The surface that this nanobody came to cover on the ribosomal silencing factor RsfS ran across a set of strands, the loops beside them and a short helical stretch. It mixed aromatic and aliphatic side chains with charged ones. Every structure and effect on binding described here came from a prediction model, and is a plausible estimate rather than a measurement.

The target sequence: MVLDTNSPAQPPAPTNPALEARRRESLESACFVAKLCEEFRGRDTVVLDLTAVTPVFDFFVITTCTNPRTMAAIANEARVQMKARGNSVPRAEGEKVSTWLLQDWGDIVAHFMLPEARELYDLEGLWADAKRVDWQSIAGVPAVTSSN

The starting nanobody: QVQLQESGGGTVQPGGSLKLSCSAAPEAEKELVWGGWFRQAPGQEREFVAGILFGMEFHYYADSVKGRFTISRDNAMNAVYLQMNSVKAEDTAVYYCAAKLAMDVYKIFNNAYYWGQGTQVTVSS

Here is the predicted structure of the unmutated complex.
Amino acid sequence: MVLDTNSPAQPPAPTNPALEARRRESLESACFVAKLCEEFRGRDTVVLDLTAVTPVFDFFVITTCTNPRTMAAIANEARVQMKARGNSVPRAEGEKVSTWLLQDWGDIVAHFMLPEARELYDLEGLWADAKRVDWQSIAGVPAVTSSN
Amino acid sequence: QVQLQESGGGTVQPGGSLKLSCSAAPEAEKELVWGGWFRQAPGQEREFVAGILFGMEFHYYADSVKGRFTISRDNAMNAVYLQMNSVKAEDTAVYYCAAKLAMDVYKIFNNAYYWGQGTQVTVSS
């Protein structure tokens, strides 16, 4: 007779399926933010996977902004679009001189930095043990073909 | 060469408070860009407790200590503090101060954490 073909397909063996689902959603949202950064003229955008480095954050998104006006515009657009995706309003922080803004959704922290701030604070070096995410692949964005 | 000196460890009753301090030696030439605390209980891996980015007032904490611990800094002293309130038995561990320094763009890149020697915190009735 047919054996227990009704045994549930075993999920991949995460010890906490809800956590894994949340991390996947956060990954997709981080890559969405990276895509937004590039669409609004951010440059050299990276997504860092911190999940193996710290339990506090899942992903950093880091982008270079050419001037404070562009920096503010990208940050505002990220806030608006992330809210439309069902994310909470982020805590926003920035220096008085406005060379670096950040938005913190808990799992995801986005850093919008002028070139000077990005070089000085070197968040990529600070978190060098973090894996770099191929965010373009995940966001469904074809790699930018350099025809320059 | 950065040297970190920790102080403030000791024994505290459950529900009590303790303040840990960590300072970089005065001869440190580079500014701290990040300061933090890690802890390691017997038989456990070292785990993150709290961190602060010196370029702005961005503080963050492990979920297990949120609302109970507060990290702070003193720019003039190149110092980082951890105020531990409402401590629990599970907070018993060796606490390590850690730091990262500003990088010189003309030098070979070095991202290693600088670590203190550790200070014991014991929560017991």
């Amino acid at each position: 007779m047919v054996l227990d073909t009704n045994s549930p397909a075993q999920p991949p063996a995460p010890t906490n399926p809800a956590l894994e689902a949340r991390r996947r959603e956060s990954l997709e949202s981080a890559c969405f933010v990276a895509k937004l950064c590039e669409e609004f003229r951010g440059r050299d955008t990276v997504v860092l996977d911190l999940t193996a480095v710290t339990p506090v954050f899942d992903f950093f998104v880091i982008t270079t902004c050419t001037n404070p006006r562009t920096m503010a515009a990208i940050a505002n657009e990220a806030r608006v679009q992330m809210k439309a995706r069902g994310n909470s309003v982020p805590r926003a922080e920035g220096e008085k001189v406005s060379t670096w803004l950040l938005q913190d959704w808990g799992d995801i922290v986005a850093h919008f930095m002028l070139p000077e701030a990005r070089e000085l604070y070197d968040l990529e070096g600070l978190w060098a043990d973090a894996k770099r995410v191929d965010w373009q692949s995940i966001a469904g964005v074809p790699a930018v073909t350099s025809s320059n | 060469q950065v040297q970190l000196q920790e102080s403030g460890g000791g024994t505290v009753q459950p529900g009590g408070s303790l303040k840990l301090s960590c300072s970089a030696a005065p001869e440190a030439e580079k500014e701290l860009v990040w300061g933090g605390w890690f802890r390691q209980a017997p038989g456990q891996e070292r785990e993150f407790v709290a961190g602060i980015l010196f370029g702005m007032e961005f503080h963050y904490y492990a979920d297990s200590v949120k609302g109970r611990f507060t990290i702070s800094r003193d720019n003039a002293m190149n110092a980082v503090y951890l105020q531990m309130n409402s401590v629990k038995a599970e907070d018993t561990a060796v606490y390590y101060c850690a730091a990262k320094l500003a990088m010189d763009v003309y030098k070979i890149f070095n991202n290693a954490y600088y670590w203190g020697q550790g200070t014991q915190v014991t929560v017991s009735s």

Residues are numbered sequentially along each chain, not by an antibody scheme. Each round made substitutions in the reference, meaning the best nanobody so far, within its binding loops CDR1, CDR2 and CDR3. The starting design had no reliable placement on the target, so its residues had no assignable contacts.

Round 1 changed one residue in each loop: valine 33 to leucine, phenylalanine 58 to isoleucine and asparagine 111 to proline. The variant scored below the reference and likewise lacked a dependable pose.

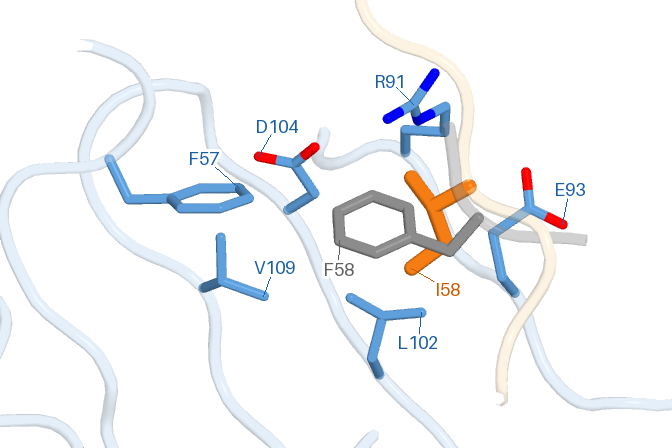
Phenylalanine 58 to isoleucine, with the old side chain gray, the new one orange and target residues, including Phe57, Arg91 and Leu102, blue. Only one of the repeated predictions is pictured each time, with dashes for its possible hydrogen bonds; the discussion ignores those that don't recur across predictions.

Round 2 stayed within CDR2, taking leucine 53 to isoleucine and tyrosine 60 to leucine. A weaker binder was expected, and these aliphatic replacements left the placement uncertain.

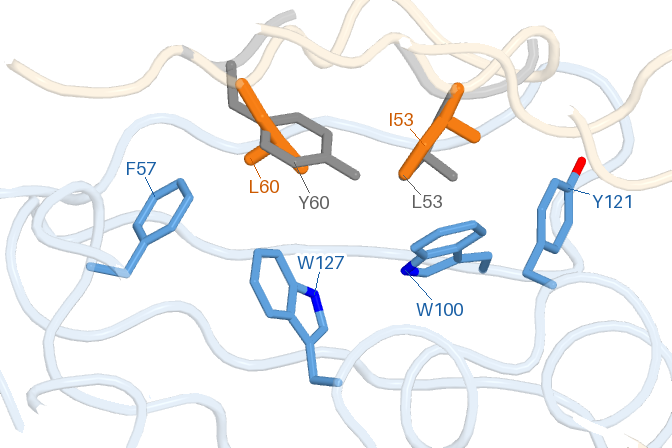
Leucine 53 to isoleucine and tyrosine 60 to leucine near target Phe57, Trp100, Tyr121 and Trp127, with the old binder overlaid on the new pose.

Round 3 paired tyrosine 60 to methionine with lysine 100 to tyrosine, removing a ring from CDR2 and adding one to CDR3. It scored below the reference, with no trustworthy contacts to explain why.

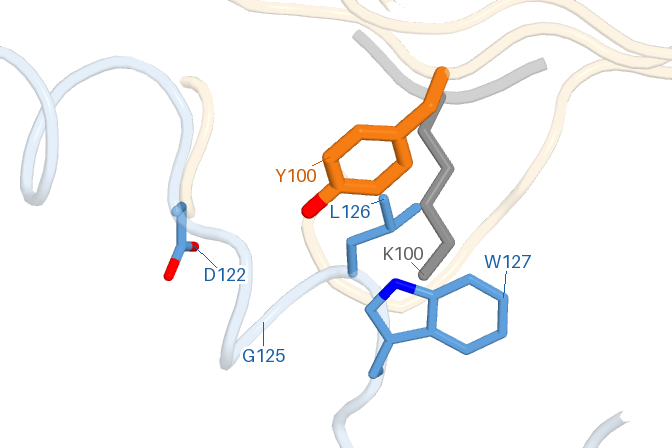
Lysine 100 to tyrosine beside target Asp122, Gly125, Leu126 and Trp127.

In round 4, leucine 53 to tyrosine and glycine 55 to threonine added bulk and hydroxyl groups to CDR2. The result was expected to bind more weakly, and its position remained unresolved.

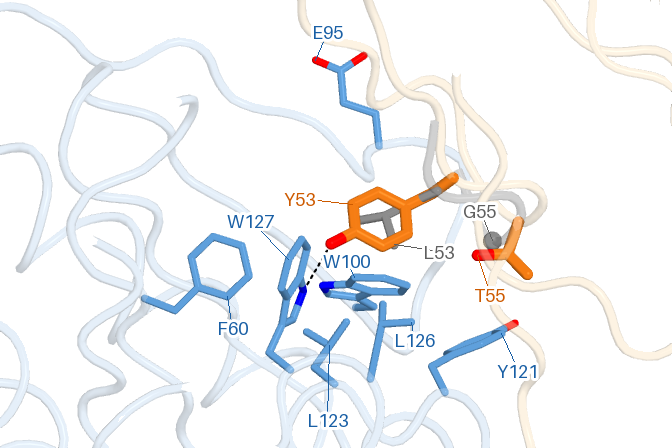
Leucine 53 to tyrosine and glycine 55 to threonine among target residues including Trp100, Tyr121 and Trp127.

Round 5 combined phenylalanine 58 to tyrosine with a charge reversal, lysine 100 to aspartate. The pair scored below the reference and yielded no clear interface.

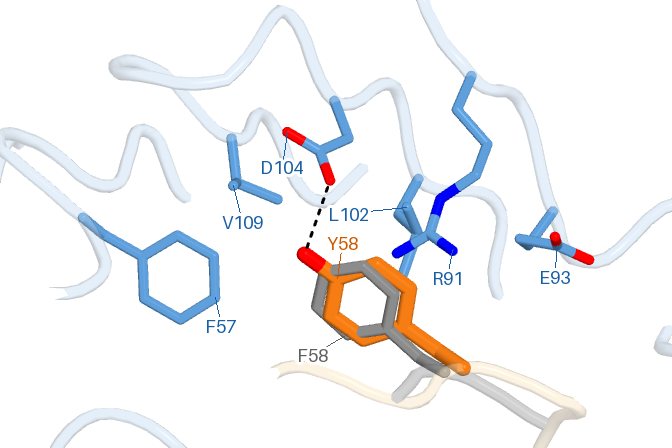
Phenylalanine 58 to tyrosine near target Phe57, Arg91 and Asp104.

Round 6 enlarged three residues: glycine 55 to glutamate, tyrosine 60 to tryptophan and asparagine 111 to leucine. Predicted binding weakened, again without a settled pose.

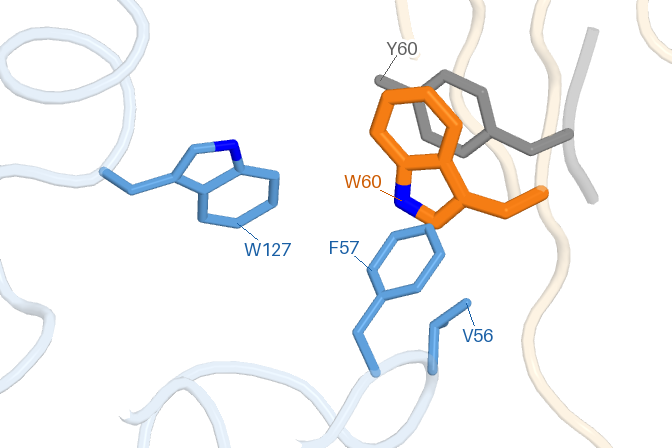
Tyrosine 60 to tryptophan beside target Val56, Phe57 and Trp127.

Round 7 removed a charge and added a little nonpolar bulk in CDR3, through lysine 100 to glutamine and valine 105 to isoleucine. This design scored below the reference and could not be placed reliably.

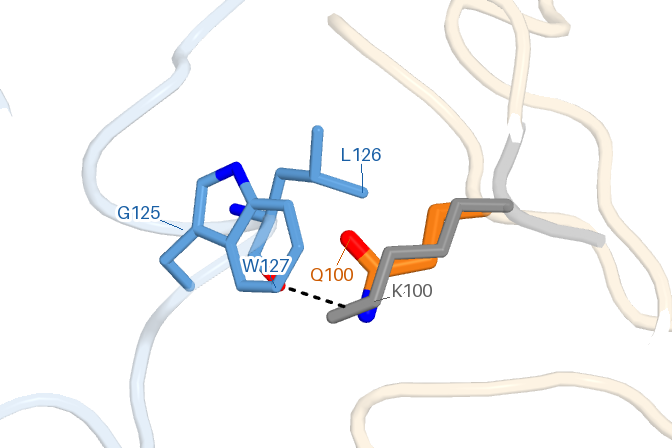
Lysine 100 to glutamine with target Gly125, Leu126 and Trp127.

Lysine 100 to glutamine returned in round 8, alongside tyrosine 60 to phenylalanine and valine 105 to asparagine. The variant was expected to be a weaker binder. Neither the nonpolar nor the polar replacement at binder position 105 had come with a defined interface.

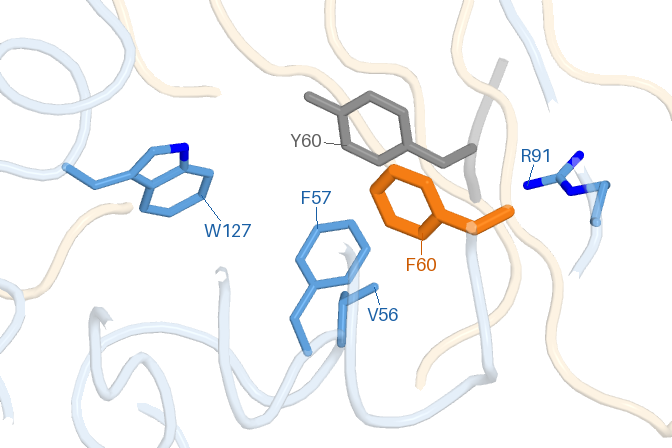
Tyrosine 60 to phenylalanine near target Val56, Phe57, Arg91 and Trp127.

Round 9 redistributed the rings of CDR2 with glycine 55 to histidine, methionine 56 to tyrosine and tyrosine 60 to asparagine. It scored below the reference, its docking still doubtful.

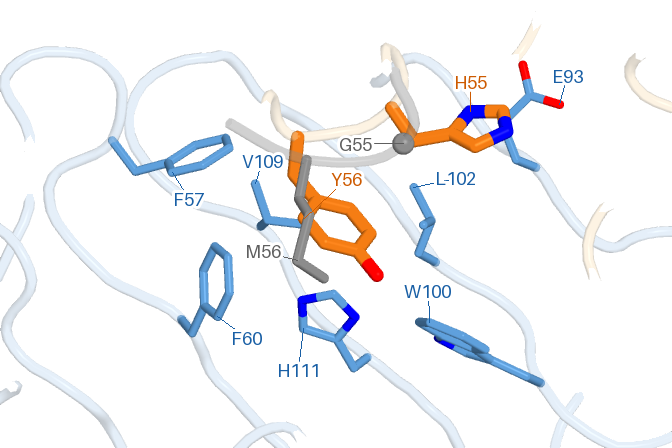
Glycine 55 to histidine and methionine 56 to tyrosine near target Glu93, Trp100 and Leu102, with the old binder overlaid on the new pose.

Round 10 made two loops more hydrophobic, with tyrosine 60 to tryptophan and lysine 100 to isoleucine. Weaker binding was predicted, and no convincing pose emerged.

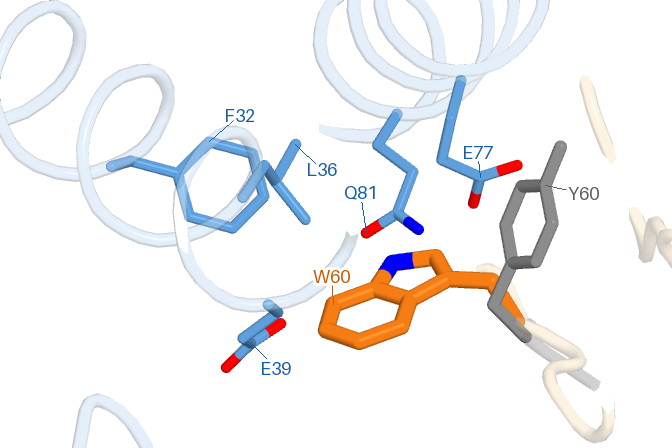
Tyrosine 60 to tryptophan near target Phe32, Leu36 and Glu39, with the old binder overlaid on the new pose.

Round 11 made the nanobody more negative through valine 33 to glutamate and lysine 100 to leucine, and also shortened methionine 103 to alanine. The combination scored below the reference, with no firm geometry to interpret.

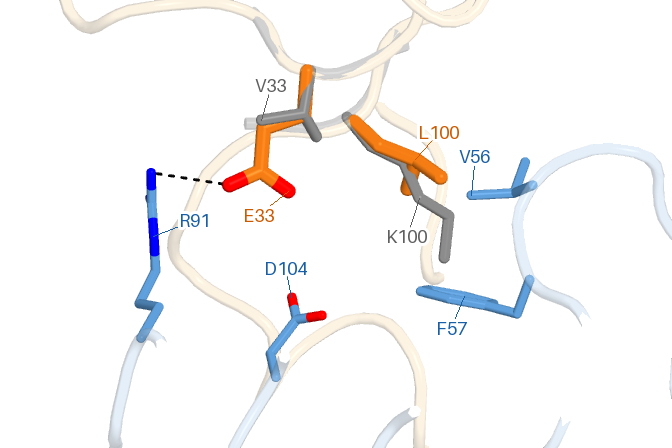
Valine 33 to glutamate and lysine 100 to leucine near target Val56, Phe57, Arg91 and Asp104, with the old binder overlaid on the new pose.

Round 12 took phenylalanine 58 to leucine and lysine 100 to tyrosine. This too was expected to be a weaker binder and had no secure placement, so the starting design remained the reference.

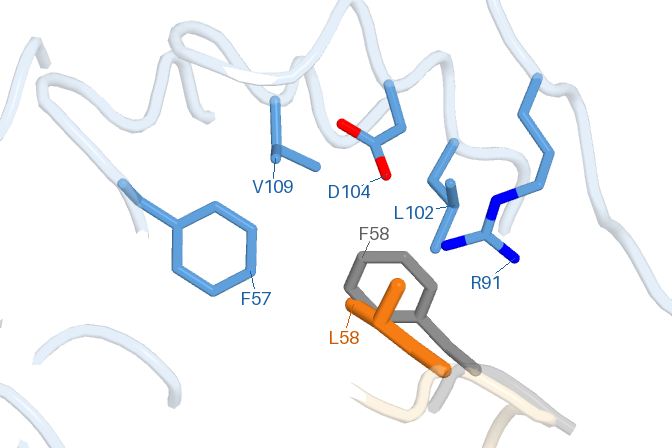
Phenylalanine 58 to leucine beside target Phe57, Arg91 and Leu102.

Round 13 changed methionine 103 to lysine and tyrosine 113 to isoleucine, both in CDR3. The variant scored far above the reference and replaced it, now with a well-defined pose. Binder Lys103 lay against target Asp122 and formed a salt bridge with it, while binder Ile113 made no lasting target contact. The charge pair may have helped locate CDR3 at the helical stretch, but the isoleucine could also have reshaped the loop, and neither was tested alone.

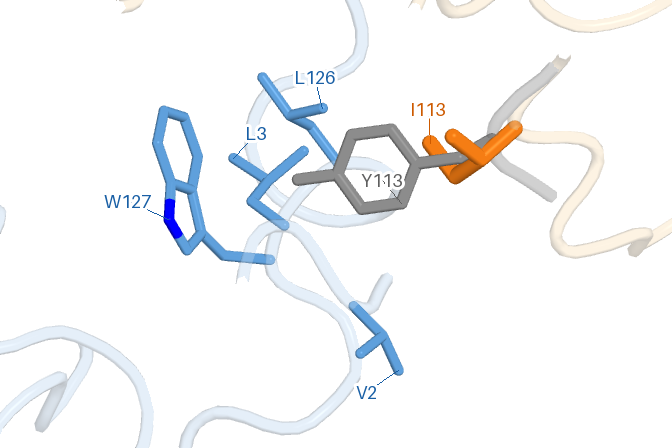
Tyrosine 113 to isoleucine with target Val2, Leu3, Leu126 and Trp127.

Round 14 brought phenylalanine 58 to aspartate, lysine 100 to alanine and alanine 102 to methionine. In the reference, binder Phe58 rested against target Phe57, Arg91, Leu102 and Asp104, binder Lys100 against target Leu126, and binder Ala102 just grazed target Leu120. The variant was expected to be a far weaker binder, and the defined pose was lost. Exchanging a packed ring for a negative charge near target Asp104 was a likely cost, though lost packing at binder position 100 or crowding at 102 may have contributed.

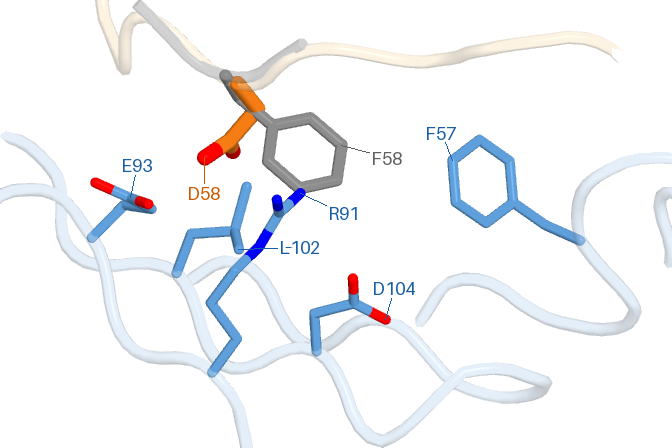
Phenylalanine 58 to aspartate near target Phe57, Arg91, Leu102 and Asp104, with the variant overlaid on the earlier design's pose.

Round 15 introduced glycine 35 to valine in CDR1, with phenylalanine 58 to tyrosine and histidine 59 to threonine in CDR2. On the binder, Gly35 had no consistent target partner, Phe58 occupied the patch just described, and His59 made a backbone hydrogen bond to target Arg91. The design scored above the reference, and all three substitutions were carried forward.

Binder Tyr58 preserved the ring's packing and added a hydrogen bond to target Asp104. Binder Thr59 kept the backbone bond to target Arg91 and gained a side-chain bond to it, while binder Val35 stayed out of steady contact. The hydroxyls probably suited the charged rim of this hydrophobic patch, although an indirect effect of the valine was possible. The same tyrosine had been part of a losing pair in round 5, so its companions and background appeared to matter.

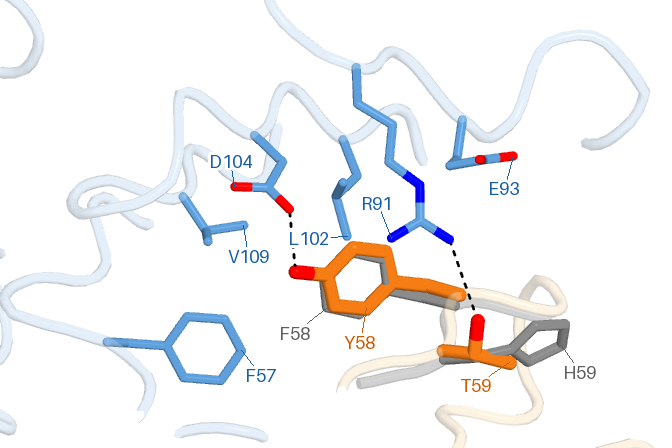
Phenylalanine 58 to tyrosine and histidine 59 to threonine with target Phe57, Arg91, Leu102 and Asp104.

Round 16 changed glycine 55 to alanine, methionine 56 to valine and lysine 100 to tyrosine. Binder Gly55 had only brushed target Val97, Trp100 and Tyr121, while binder Met56 lay on target Glu93, Trp100 and Leu102. Binder Lys100 touched target Leu126 and by now formed a salt bridge with target Asp122. Expected to be a stronger binder, the variant became the reference.

Binder Ala55 now nestled against target Trp100 and Tyr121, and binder Val56 against target Gly94 and Trp100. Binder Tyr100 replaced the salt bridge with a hydrogen bond to target Asp122 and lay over target Gly125 and Leu126. A methyl group plausibly filled a small gap beside the target's rings, while the tyrosine covered more surface and kept a polar partner. The individual contributions were unknown, and this tyrosine had not rescued the unplaced variants of rounds 3 and 12.

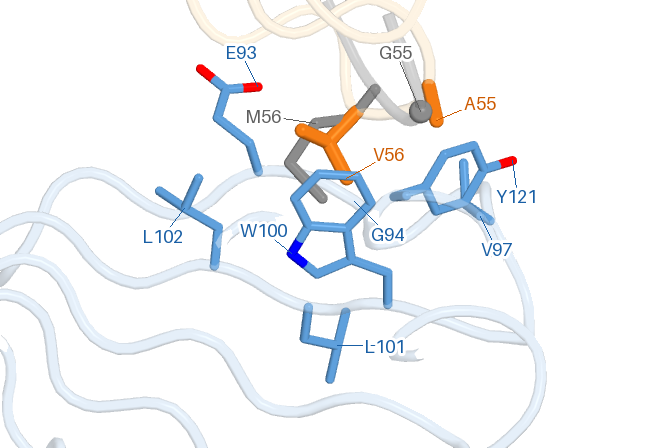
Glycine 55 to alanine and methionine 56 to valine near target Gly94, Trp100 and Tyr121.

Round 17 took tryptophan 34 to phenylalanine, alanine 55 to isoleucine and tyrosine 58 to serine. Binder Trp34, in CDR1, had contacted target Pro8 and Leu126, and binder Ala55 sat against target Trp100 and Tyr121. Binder Tyr58 spanned target Phe57, Arg91, Glu93, Leu102 and Asp104, hydrogen bonding to the last. The variant scored far below the reference and could no longer be placed with confidence. Shrinking two aromatic residues probably stripped away packing, while isoleucine may have overfilled the space that alanine fitted.

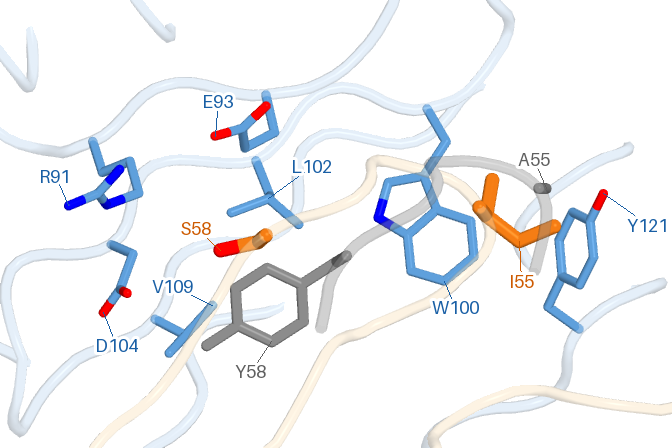
Alanine 55 to isoleucine and tyrosine 58 to serine near target Arg91, Trp100, Asp104 and Tyr121.

Round 18 changed tyrosine 100 to threonine and lysine 103 to glycine. Binder Tyr100 had engaged target Asp122, Gly125 and Leu126, whereas binder Lys103 now only skimmed target Leu120 and Asp122. A weaker binder was expected, so the reference stood.

The pose shifted, and binder Thr100 retained only the contact with target Leu126. Binder Gly103 formed a hydrogen bond between its backbone and that of target Leu120, and binder Glu31 gained packing and a hydrogen bond with target Tyr121. However, binder framework residue Phe48 lost its backbone bond to target Gln10. The new contacts apparently did not make up for those surrendered.

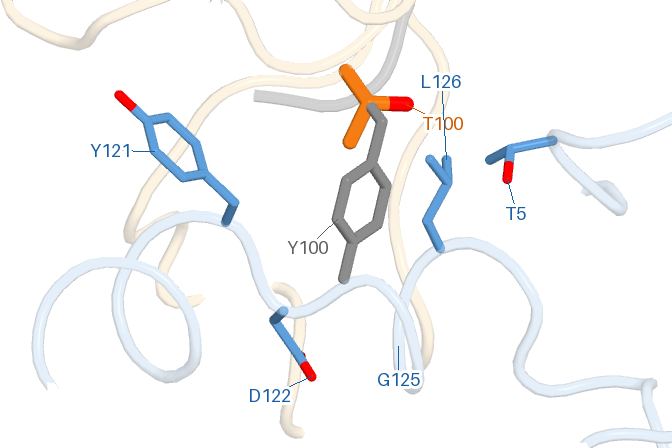
Tyrosine 100 to threonine near target Asp122, Gly125 and Leu126.

The best design overall was that of round 16, which also carried the substitutions of rounds 13 and 15. It had a confidently predicted interface and was expected to be a far stronger binder than the starting nanobody.

Its sequence: QVQLQESGGGTVQPGGSLKLSCSAAPEAEKELVWVGWFRQAPGQEREFVAGILFAVEYTYYADSVKGRFTISRDNAMNAVYLQMNSVKAEDTAVYYCAAYLAKDVYKIFNNAIYWGQGTQVTVSS

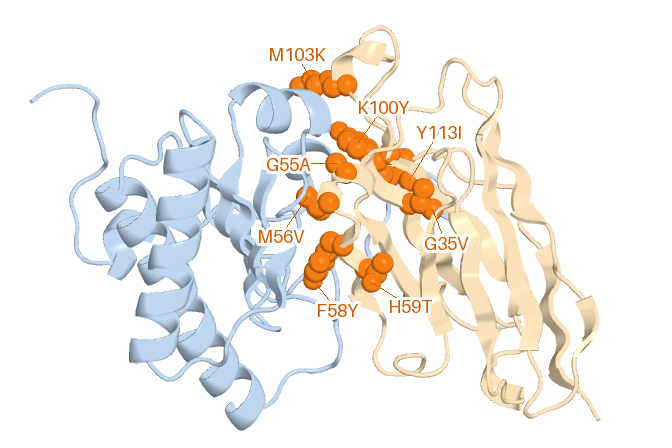
The whole final complex, with the target pale blue, the binder pale orange and side chains that differ from the start as orange spheres.

Against this target, the predictions favored an aromatic ring at binder position 58, preferably a tyrosine able to cover target Phe57 and Leu102 while bonding to Asp104, with a threonine at 59 to engage target Arg91. They favored compact nonpolar residues at binder positions 55 and 56, against target Trp100, and a tyrosine at binder position 100 to reach both Asp122 and Leu126 of the target. Binder Lys103 and Ile113 arrived together with the defined pose, although the lysine's salt bridge did not persist.

Nonpolar packing completed the modelled interface. Binder Trp34, Phe38 and Ile113 gathered around target Pro8, binder Leu53 met target Trp100 and Trp127, and binder Phe48 and Tyr60 lay on target Val56. Binder Val33 and Ala102 touched target Tyr121 and Leu120, respectively.

The predictions disfavored designs with a small polar or acidic residue at binder position 58, a bulky one at 55 or a short one at 100. Because every substitution came with others, these preferences were inferences from combinations.